User: The target is a bacterial phosphoribosyltransferase domain-containing protein.

Target sequence: MTLVPVPRSAPLPDGALWPARVIADLLVEGGFGADVLPCLERVVAVPKSASSPASERPLWHRHYETIAANVDLLQPAQITLVDDVLTMGRTSYACAQRLHEAFPNAEIRVFAVIRTQGFIPDVVDIVDPSVGTITGYPSGKTMRDP

Starting minibinder: MDFNELFKGSKDGRDPDKIPFIIADQMSPEALEEYLRLKDKNEENDKEDKELFEKMLRINPDLGRIAIELLRRLAERQ

Predicted complex (target, then binder):
């Protein structure tokens, strides 16, 4: 299993923070994945999806346009995209499209540490993990189910 | 334990229109807003704040450990 960190909303200066990469590295250290392949790059900045009003959030096509895959001779058969927060999945869906193009035979899945969802007051403990599907549409919208 | 085992019996990861996911945890809206605020601040201040953010992940040691523990719980349910 190869972990691919989701790029941040802006290009990455040398030595800058990349939260998804930090999480991916911790997962490999914990035995959840063989390696980290940081092949996705944000080449043009977009508004931050999780901290922006919904009307300002880019659709998945804009993420697709602004993220490049740096193709390698390595051909992973199984890829897990890693992110810190999963909202409606627009960024993750766009990343998956870039990875399908770069690695057409790979299985591609998403892992995120935190979800945004309907209100759960007073979350003080670990809640049960959620398993589901992100669906992308030609409109540029995505649906996360659940 | 491997992510492959966690996704065993889940939807096909080869469908480009439907991407399977696992989410490990939820935060309260207030905690999530504070996390996002600190993340945005650190991304704007780039190099100097990276070590602070990594320390925050270790001071709240739970993002990585919660992810690992929830993956173990999910595997046990399969």
């Amino acid at each position: 299993m190869t972990l691919v960190p989701v790029p941040r909303s802006a290009p990455l200066p040398d030595g800058a923070l990349w939260p998804a990469r930090v999480i991916a590295d911790l997962l490999v250290e914990g035995g959840f994945g063989a390696d980290v392949l940081p092949c996705l790059e944000r080449v043009v900045a977009v508004p931050k999806s999780a901290s922006s009003p919904a009307s300002e959030r880019p659709l998945w096509h804009r993420h697709y346009e602004t993220i490049a895959a740096n193709v390698d001779l390595l051909q992973p058969a199984q890829i897990t995209l890693v992110d810190d927060v999963l909202t409606m999945g627009r960024t993750s869906y766009a990343c998956a499209q870039r990875l399908h193009e770069a690695f057409p035979n790979a299985e591609i899945r998403v892992f995120a540490v935190i979800r945004t969802q309907g209100f759960i007051p007073d979350v003080v403990d670990i809640v049960d993990p959620s398993v589901g599907t992100i669906t992308g549409y030609p409109s540029g919208k995505t649906m996360r189910d659940p | 334990m491997d992510f492959n085992e966690l996704f065993k019996g889940s939807k096909d990861g080869r469908d480009p229109d439907k991407i399977p996911f696992i989410i490990a945890d939820q935060m309260s809206p207030e905690a999530l807003e504070e996390y996002l605020r600190l993340k945005d601040k650190n991304e704007e201040n780039d190099k100097e704040d990276k070590e602070l953010f990594e320390k925050m992940l270790r001071i709240n040691p739970d993002l990585g450990r919660i992810a690992i523990e929830l993956l173990r719980r999910l595997a046990e349910r399969q």

Model: Every structure and binding effect discussed here is computed, not measured.

User: What happens with binder mutations Ile22 to Thr and Ala67 to Arg?

Model: Predicted binding is about the same, so the starting sequence remains the working design. Both positions lose contact with target Phe111 and the pose shifts, but strand residue Thr22 keeps its backbone hydrogen bonds to target Val110 and Ala112.

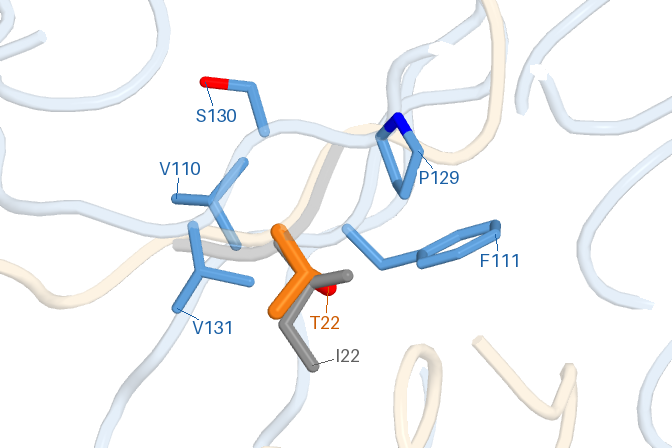
Ile22 to Thr near target Val110, Phe111 and Val131, with the old side chain gray, the new orange and target residues blue. Only one of the repeated predictions is pictured each time, with dashes for its possible hydrogen bonds; the text follows the consensus of the predictions, so the two can differ.

User: And Gln26 to Asn with Met27 to Gly?

Model: Neither help nor harm is expected, and neither is kept. These loop residues largely lose their packing on target Ile120 and Ile114, which seems dispensable here.

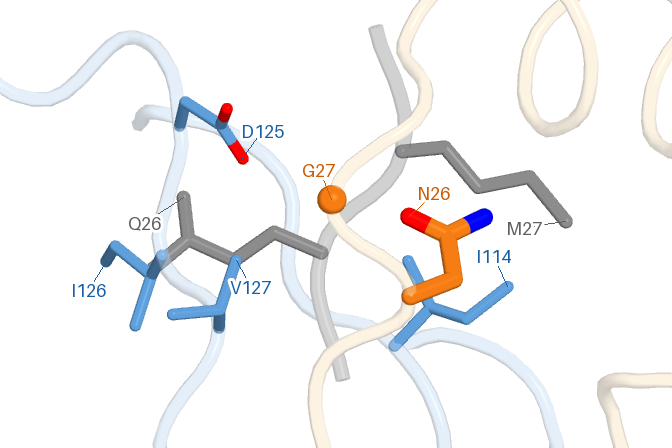
Gln26 to Asn and Met27 to Gly near target Ile114 and Ile126.

User: What about Phe7 to Trp, Lys18 to Tyr and Lys47 to His?

Model: This mutant is a better predicted binder and becomes the working design. In the first helix, the larger Trp7 reaches target Val110 as well as Arg109. Tyr18 keeps target Thr135 but loses Thr133. In a loop, His47 hydrogen-bonds to the target backbone at Gly15, Ala16 and Leu17, where lysine made little contact. No single mutation can take the credit.

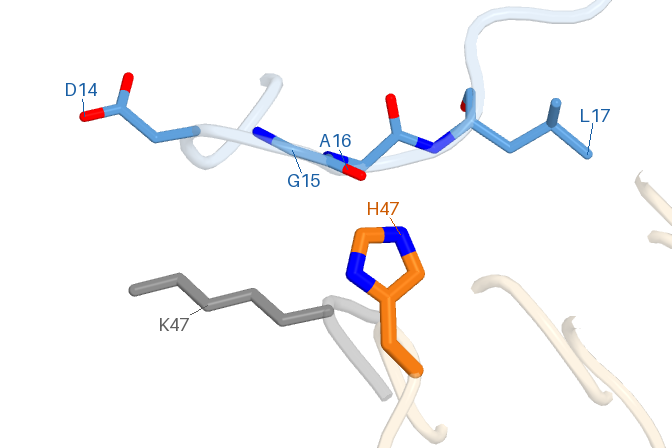
Lys47 to His beside target Gly15, Ala16 and Leu17.

User: Asp25 to Met?

Model: It is expected to help greatly, and joins the working design. Just past the binder's strand, Met25 gives up a salt bridge to target Arg115 but adds a backbone hydrogen bond to it and packs on target Val113 and Ile114. A nonpolar side chain probably suits that hydrophobic pair.

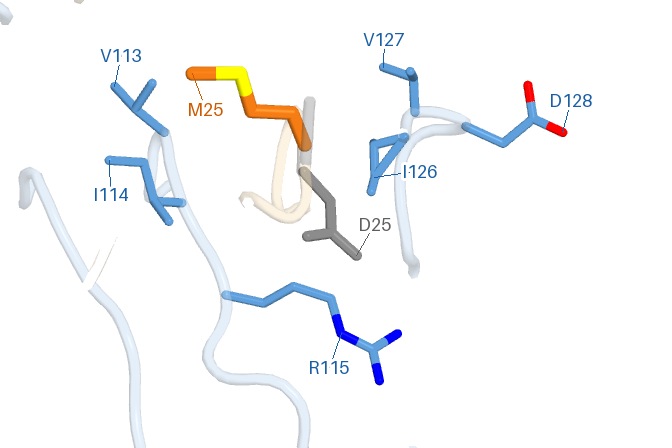
Asp25 to Met beside target Val113, Ile114 and Arg115.

User: Lys11 to Glu, Asn42 to Val and Leu71 to Tyr?

Model: The mutant is predicted to bind far worse and is dropped. Val42 gains packing on target Leu17, but loop residue 11 loses its backbone hydrogen bond to target Arg109. In the third helix, Tyr71 keeps target Phe32 but loses Phe111, perhaps fitting poorly between them.

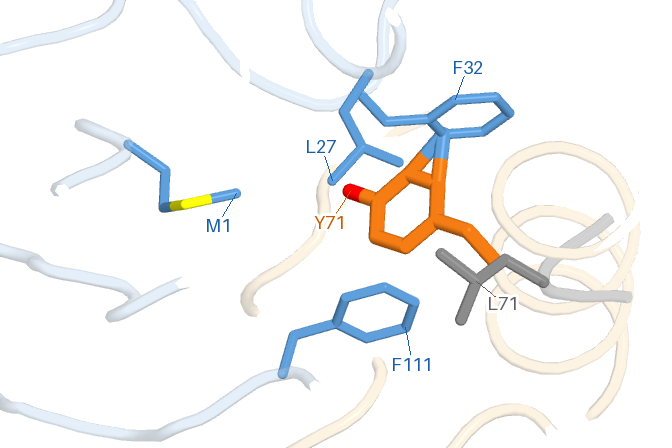
Leu71 to Tyr near target Phe32 and Phe111.

User: How does Ile23 to Val fare?

Model: The prediction hardly moves, and Ile23 stays. Although one carbon smaller, valine keeps the strand's packing on target Leu86, Ala112, Ile114 and Arg115, and its backbone hydrogen bond to Ser130.

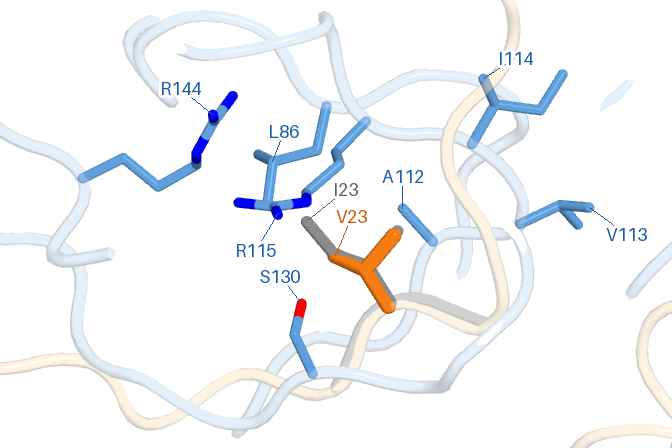
Ile23 to Val among target Leu86, Ala112, Ile114 and Arg115.

User: And Trp7 to Phe, Ile23 to Phe and Phe53 to Met?

Model: Together they make a poorer predicted binder, which is set aside. Phe7 lacks tryptophan's ring NH and loses the hydrogen bond to target Thr80. Phe23 leaves target Leu86, Ala112, Ile114 and Ser130, suggesting it is too bulky. Met53 adds packing on target Leu17.

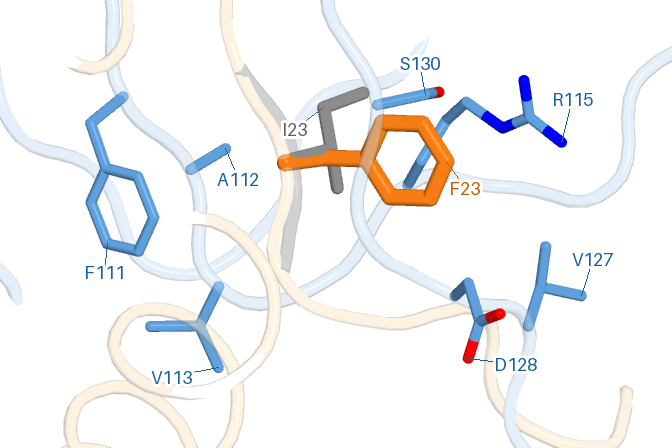
Ile23 to Phe near target Arg115 and Val127.

User: What does Met25 to Lys do?

Model: It is expected to hurt badly, so Met25 stays. Lysine retains both backbone hydrogen bonds but no longer packs on target Val113 and Ile114. With aspartate also faring poorly, this points to the value of nonpolar packing here.

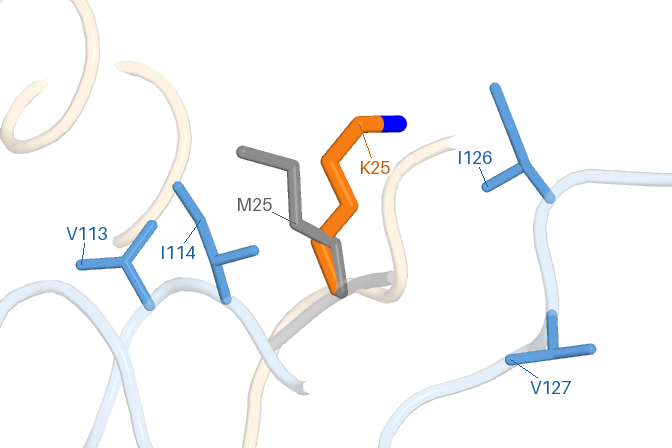
Met25 to Lys beside target Val113 and Ile114.

User: Arg14 to Met, Asp15 to Tyr and Ala67 to Leu?

Model: This is a far poorer predicted binder, and it is discarded. Previously Arg14 formed a salt bridge with target Glu107, Asp15 grazed target His100, and Ala67 sat against target Phe111 and Val113. The mutant has no reliable modelled placement, so contacts cannot identify the cause.

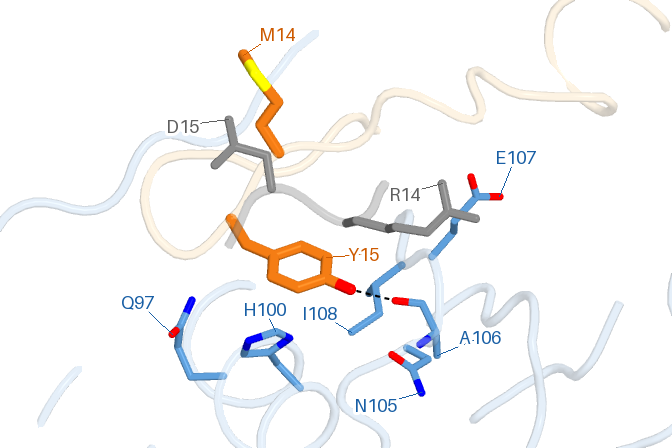
Arg14 to Met and Asp15 to Tyr near target His100 and Glu107.

User: Arg14 to Lys, on its own?

Model: Predicted binding holds steady, and Arg14 stays. In this loop, lysine still lies against target Glu107 but loses the salt bridge, which therefore looks unnecessary.

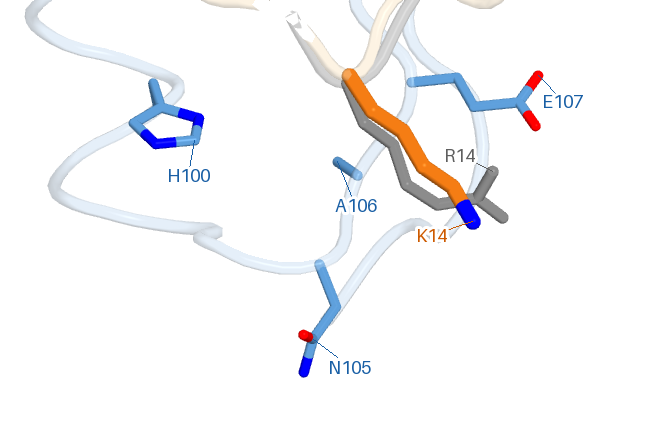
Arg14 to Lys beside target Glu107.

User: What about Ile23 to Met, Glu43 to Arg and Arg77 to Gln?

Model: They are expected to hurt greatly and are not kept. Met23 loses target Ala112 and Ile114. Reversing the charge at 43, in the second helix, removes contacts with target Arg8, Ser9 and Lys48, plausibly through repulsion. Gln77 loses the salt bridge to target Asp128. Any of these could contribute.

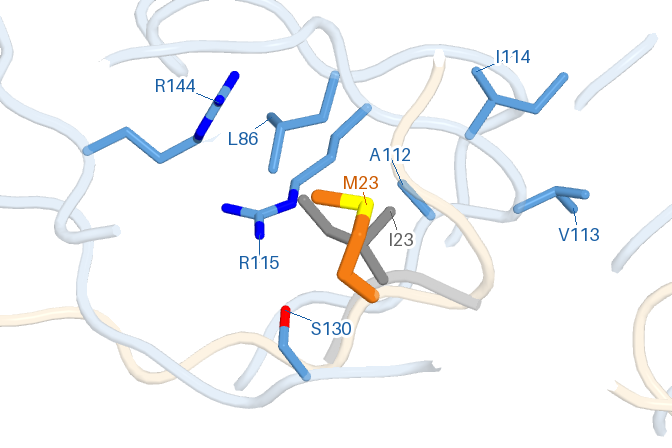
Ile23 to Met near target Leu86, Ala112, Ile114 and Arg115.

User: And Met1 to Gly?

Model: The mutant is predicted to bind much worse, so Met1 stays. Glycine scarcely reaches target Phe32, and binder Phe3 and Leu6 also lose contacts with that residue. The first mutant lost Met1's packing without penalty, so the wider loosening may matter more.

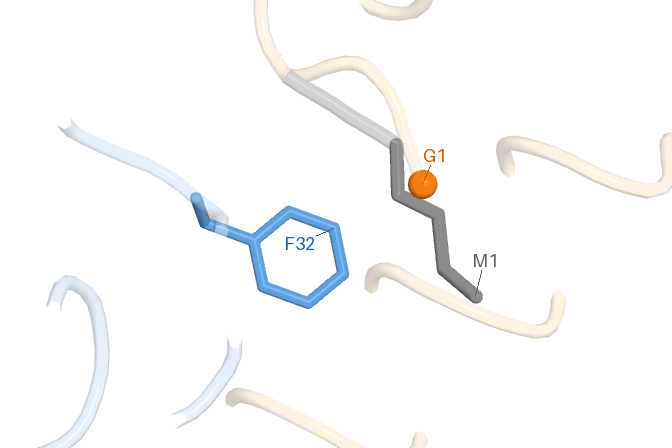
Met1 to Gly beside target Phe32.

User: Leu57 to Lys with Glu69 to Ile?

Model: The pair makes a better predicted binder, now the working design. The contacts do not explain why. Both lie in the third helix, where, before and after, residue 57 only brushes target Leu17 and residue 69 has no consistent partner.

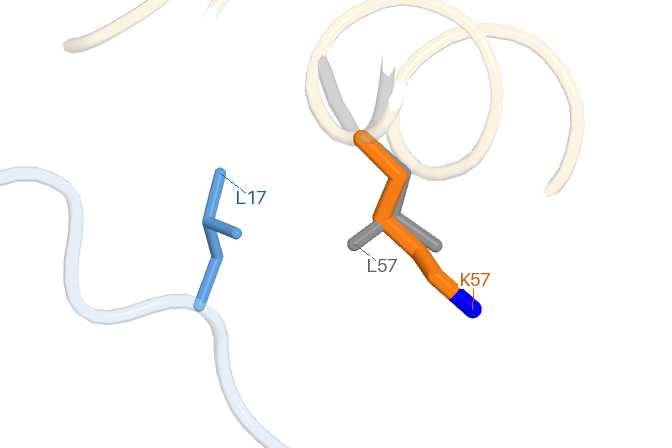
Leu57 to Lys near target Leu17.

User: Phe3 to Met, Ile23 to Glu and Leu74 to Lys?

Model: Predicted binding is far worse, and the working design stands. Phe3 nestles among target Met1, Leu3, Leu27, Phe32, Thr80 and Phe111, whereas Met3 touches only Phe32. Glu23 gains a salt bridge to target Arg115 but loses Leu86 and Ile114. Lys74 still contacts target Pro129. Lost hydrophobic packing is a likely cause.

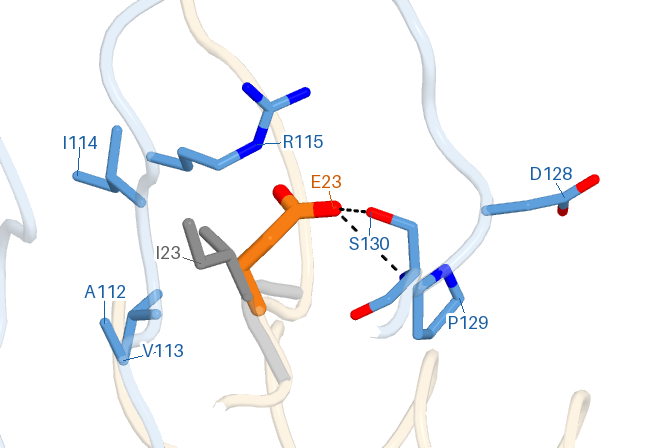
Ile23 to Glu near target Ile114, Arg115 and Ser130.

User: How about Pro20 to Asp?

Model: No real change is predicted, and Pro20 stays. Aspartate keeps the packing on target Arg109 and the backbone hydrogen bond to Val110, so this strand position seems not to need proline's ring.

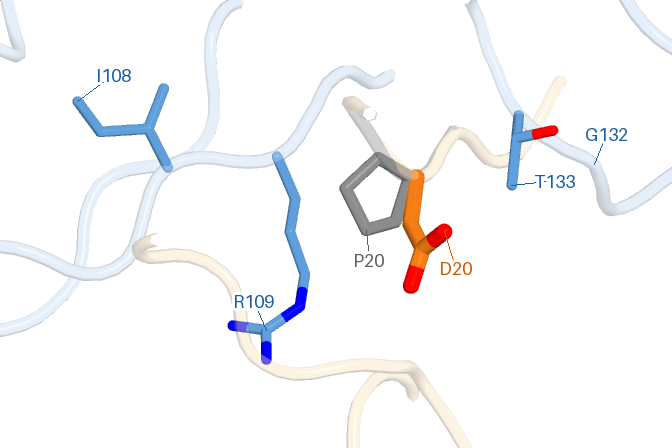
Pro20 to Asp beside target Arg109.

User: Lys11 to Val and Leu71 to Ile?

Model: These are expected to hurt considerably and are dropped. Val11 loses the backbone hydrogen bond to target Arg109 and most contact with Thr133. Ile71 still touches target Phe32 and Phe111, but binder Phe3 loses target Met1 and Leu27. Either mutation might unsettle that cluster.

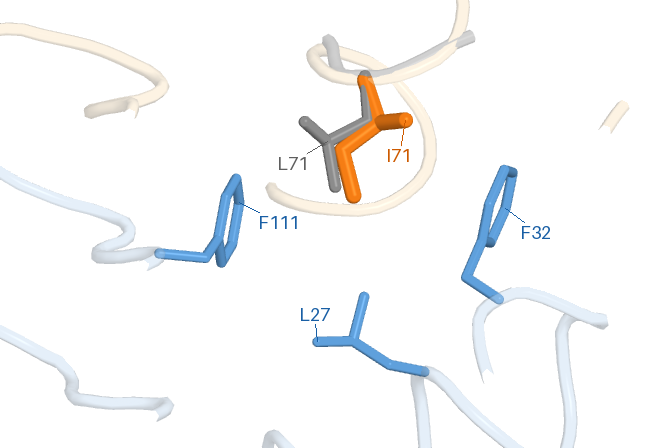
Leu71 to Ile among target Leu27, Phe32 and Phe111.

User: Phe3 to Leu with Met25 to Lys?

Model: This far poorer predicted binder is not kept. Leu3 retains only target Thr80, and Lys25 again loses target Val113 and Ile114 packing. Lys25 alone already carries a large predicted cost, so Leu3's share is unclear.

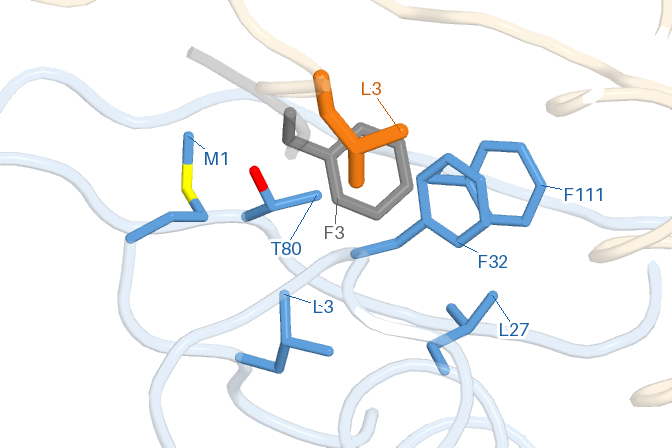
Phe3 to Leu near target Leu27, Phe32, Thr80 and Phe111.

User: Asp17 to Glu, Asp40 to Ser and Arg72 to Met?

Model: The mutant is predicted to bind much worse and is set aside. Loop residue 17 remains marginal to the interface. Helix residues 40 and 72 keep their packing but lose hydrogen bonds to the target backbone at Ala50 and Gly30, respectively, which may be useful anchors.

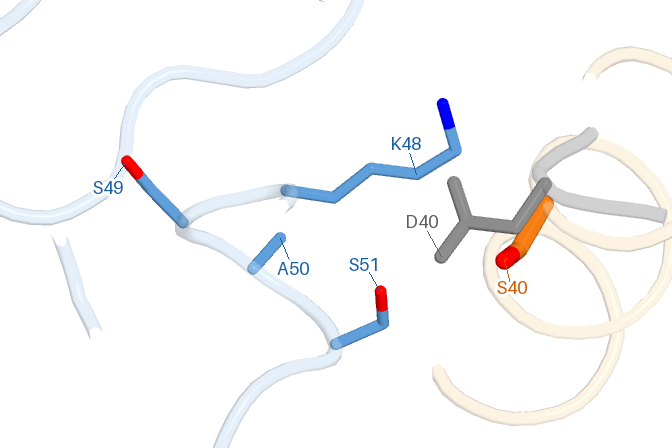
Asp40 to Ser near target Lys48 and Ala50.

User: Lys11 to Tyr, Lys39 to Ser and Asp40 to Asn?

Model: A large loss in binding is expected, so the working design stands. Tyr11 trades target Arg109 and Thr133 for Ala96, His100 and Ile108. Ser39 loses the salt bridge to target Asp84, and Asn40 the hydrogen bond to target Ala50. Their separate effects are unknown.

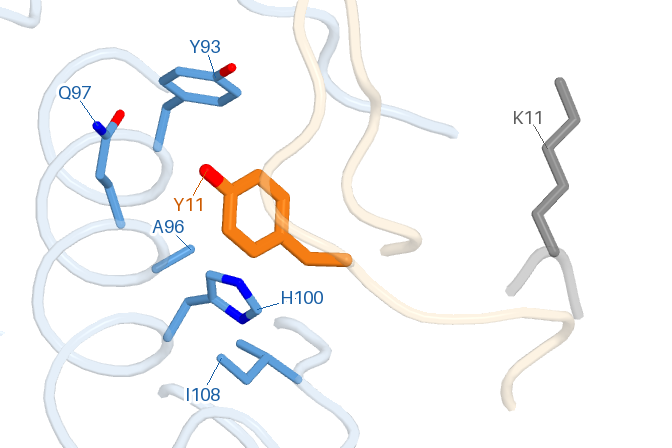
Lys11 to Tyr near target Ala96, His100 and Ile108.

User: Which design is best overall, and what does this target want?

Model: The best carries Trp7, Tyr18, Met25, His47, Lys57 and Ile69. It is a far better predicted binder than the start, with a confidently modelled interface.

Final sequence: MDFNELWKGSKDGRDPDYIPFIIAMQMSPEALEEYLRLKDKNEENDHEDKELFEKMKRINPDLGRIAIILLRRLAERQ

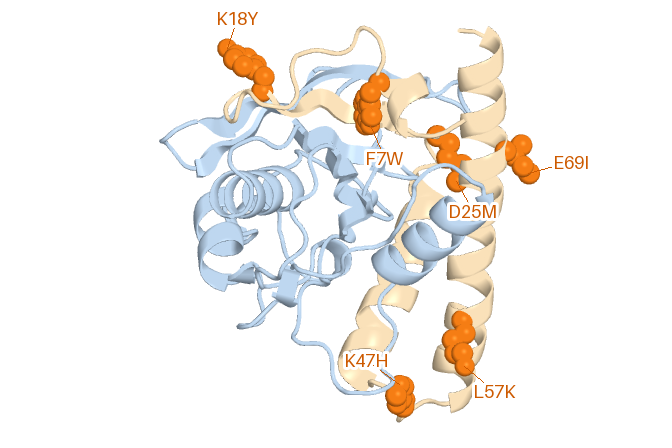
The final complex, with the target pale blue, the binder pale orange and side chains that differ from the start as orange spheres.

The predictions favor a binder whose residues 19 to 25 hydrogen-bond, backbone to backbone, with the target's strands and adjoining loop. The clearest side-chain preference is nonpolar Met25 against target Val113 and Ile114, rather than aspartate or lysine. Binder position 23 suits compact, branched isoleucine or valine, while position 20 tolerates aspartate. Met1 should not shrink to glycine.

Other preferences are less certain because they come from combined mutations. In the binder, the predictions lean toward aromatic Phe3 and aliphatic Leu71 against target Phe32 and Phe111, Trp7 by target Thr80, and His47 along the target's Gly15 loop. They also favor keeping binder Lys11, Lys39, Asp40, Glu43, Arg72 and Arg77 with their polar partners, and they disfavor trading hydrophobic packing for a charged side chain, even one that forms a salt bridge.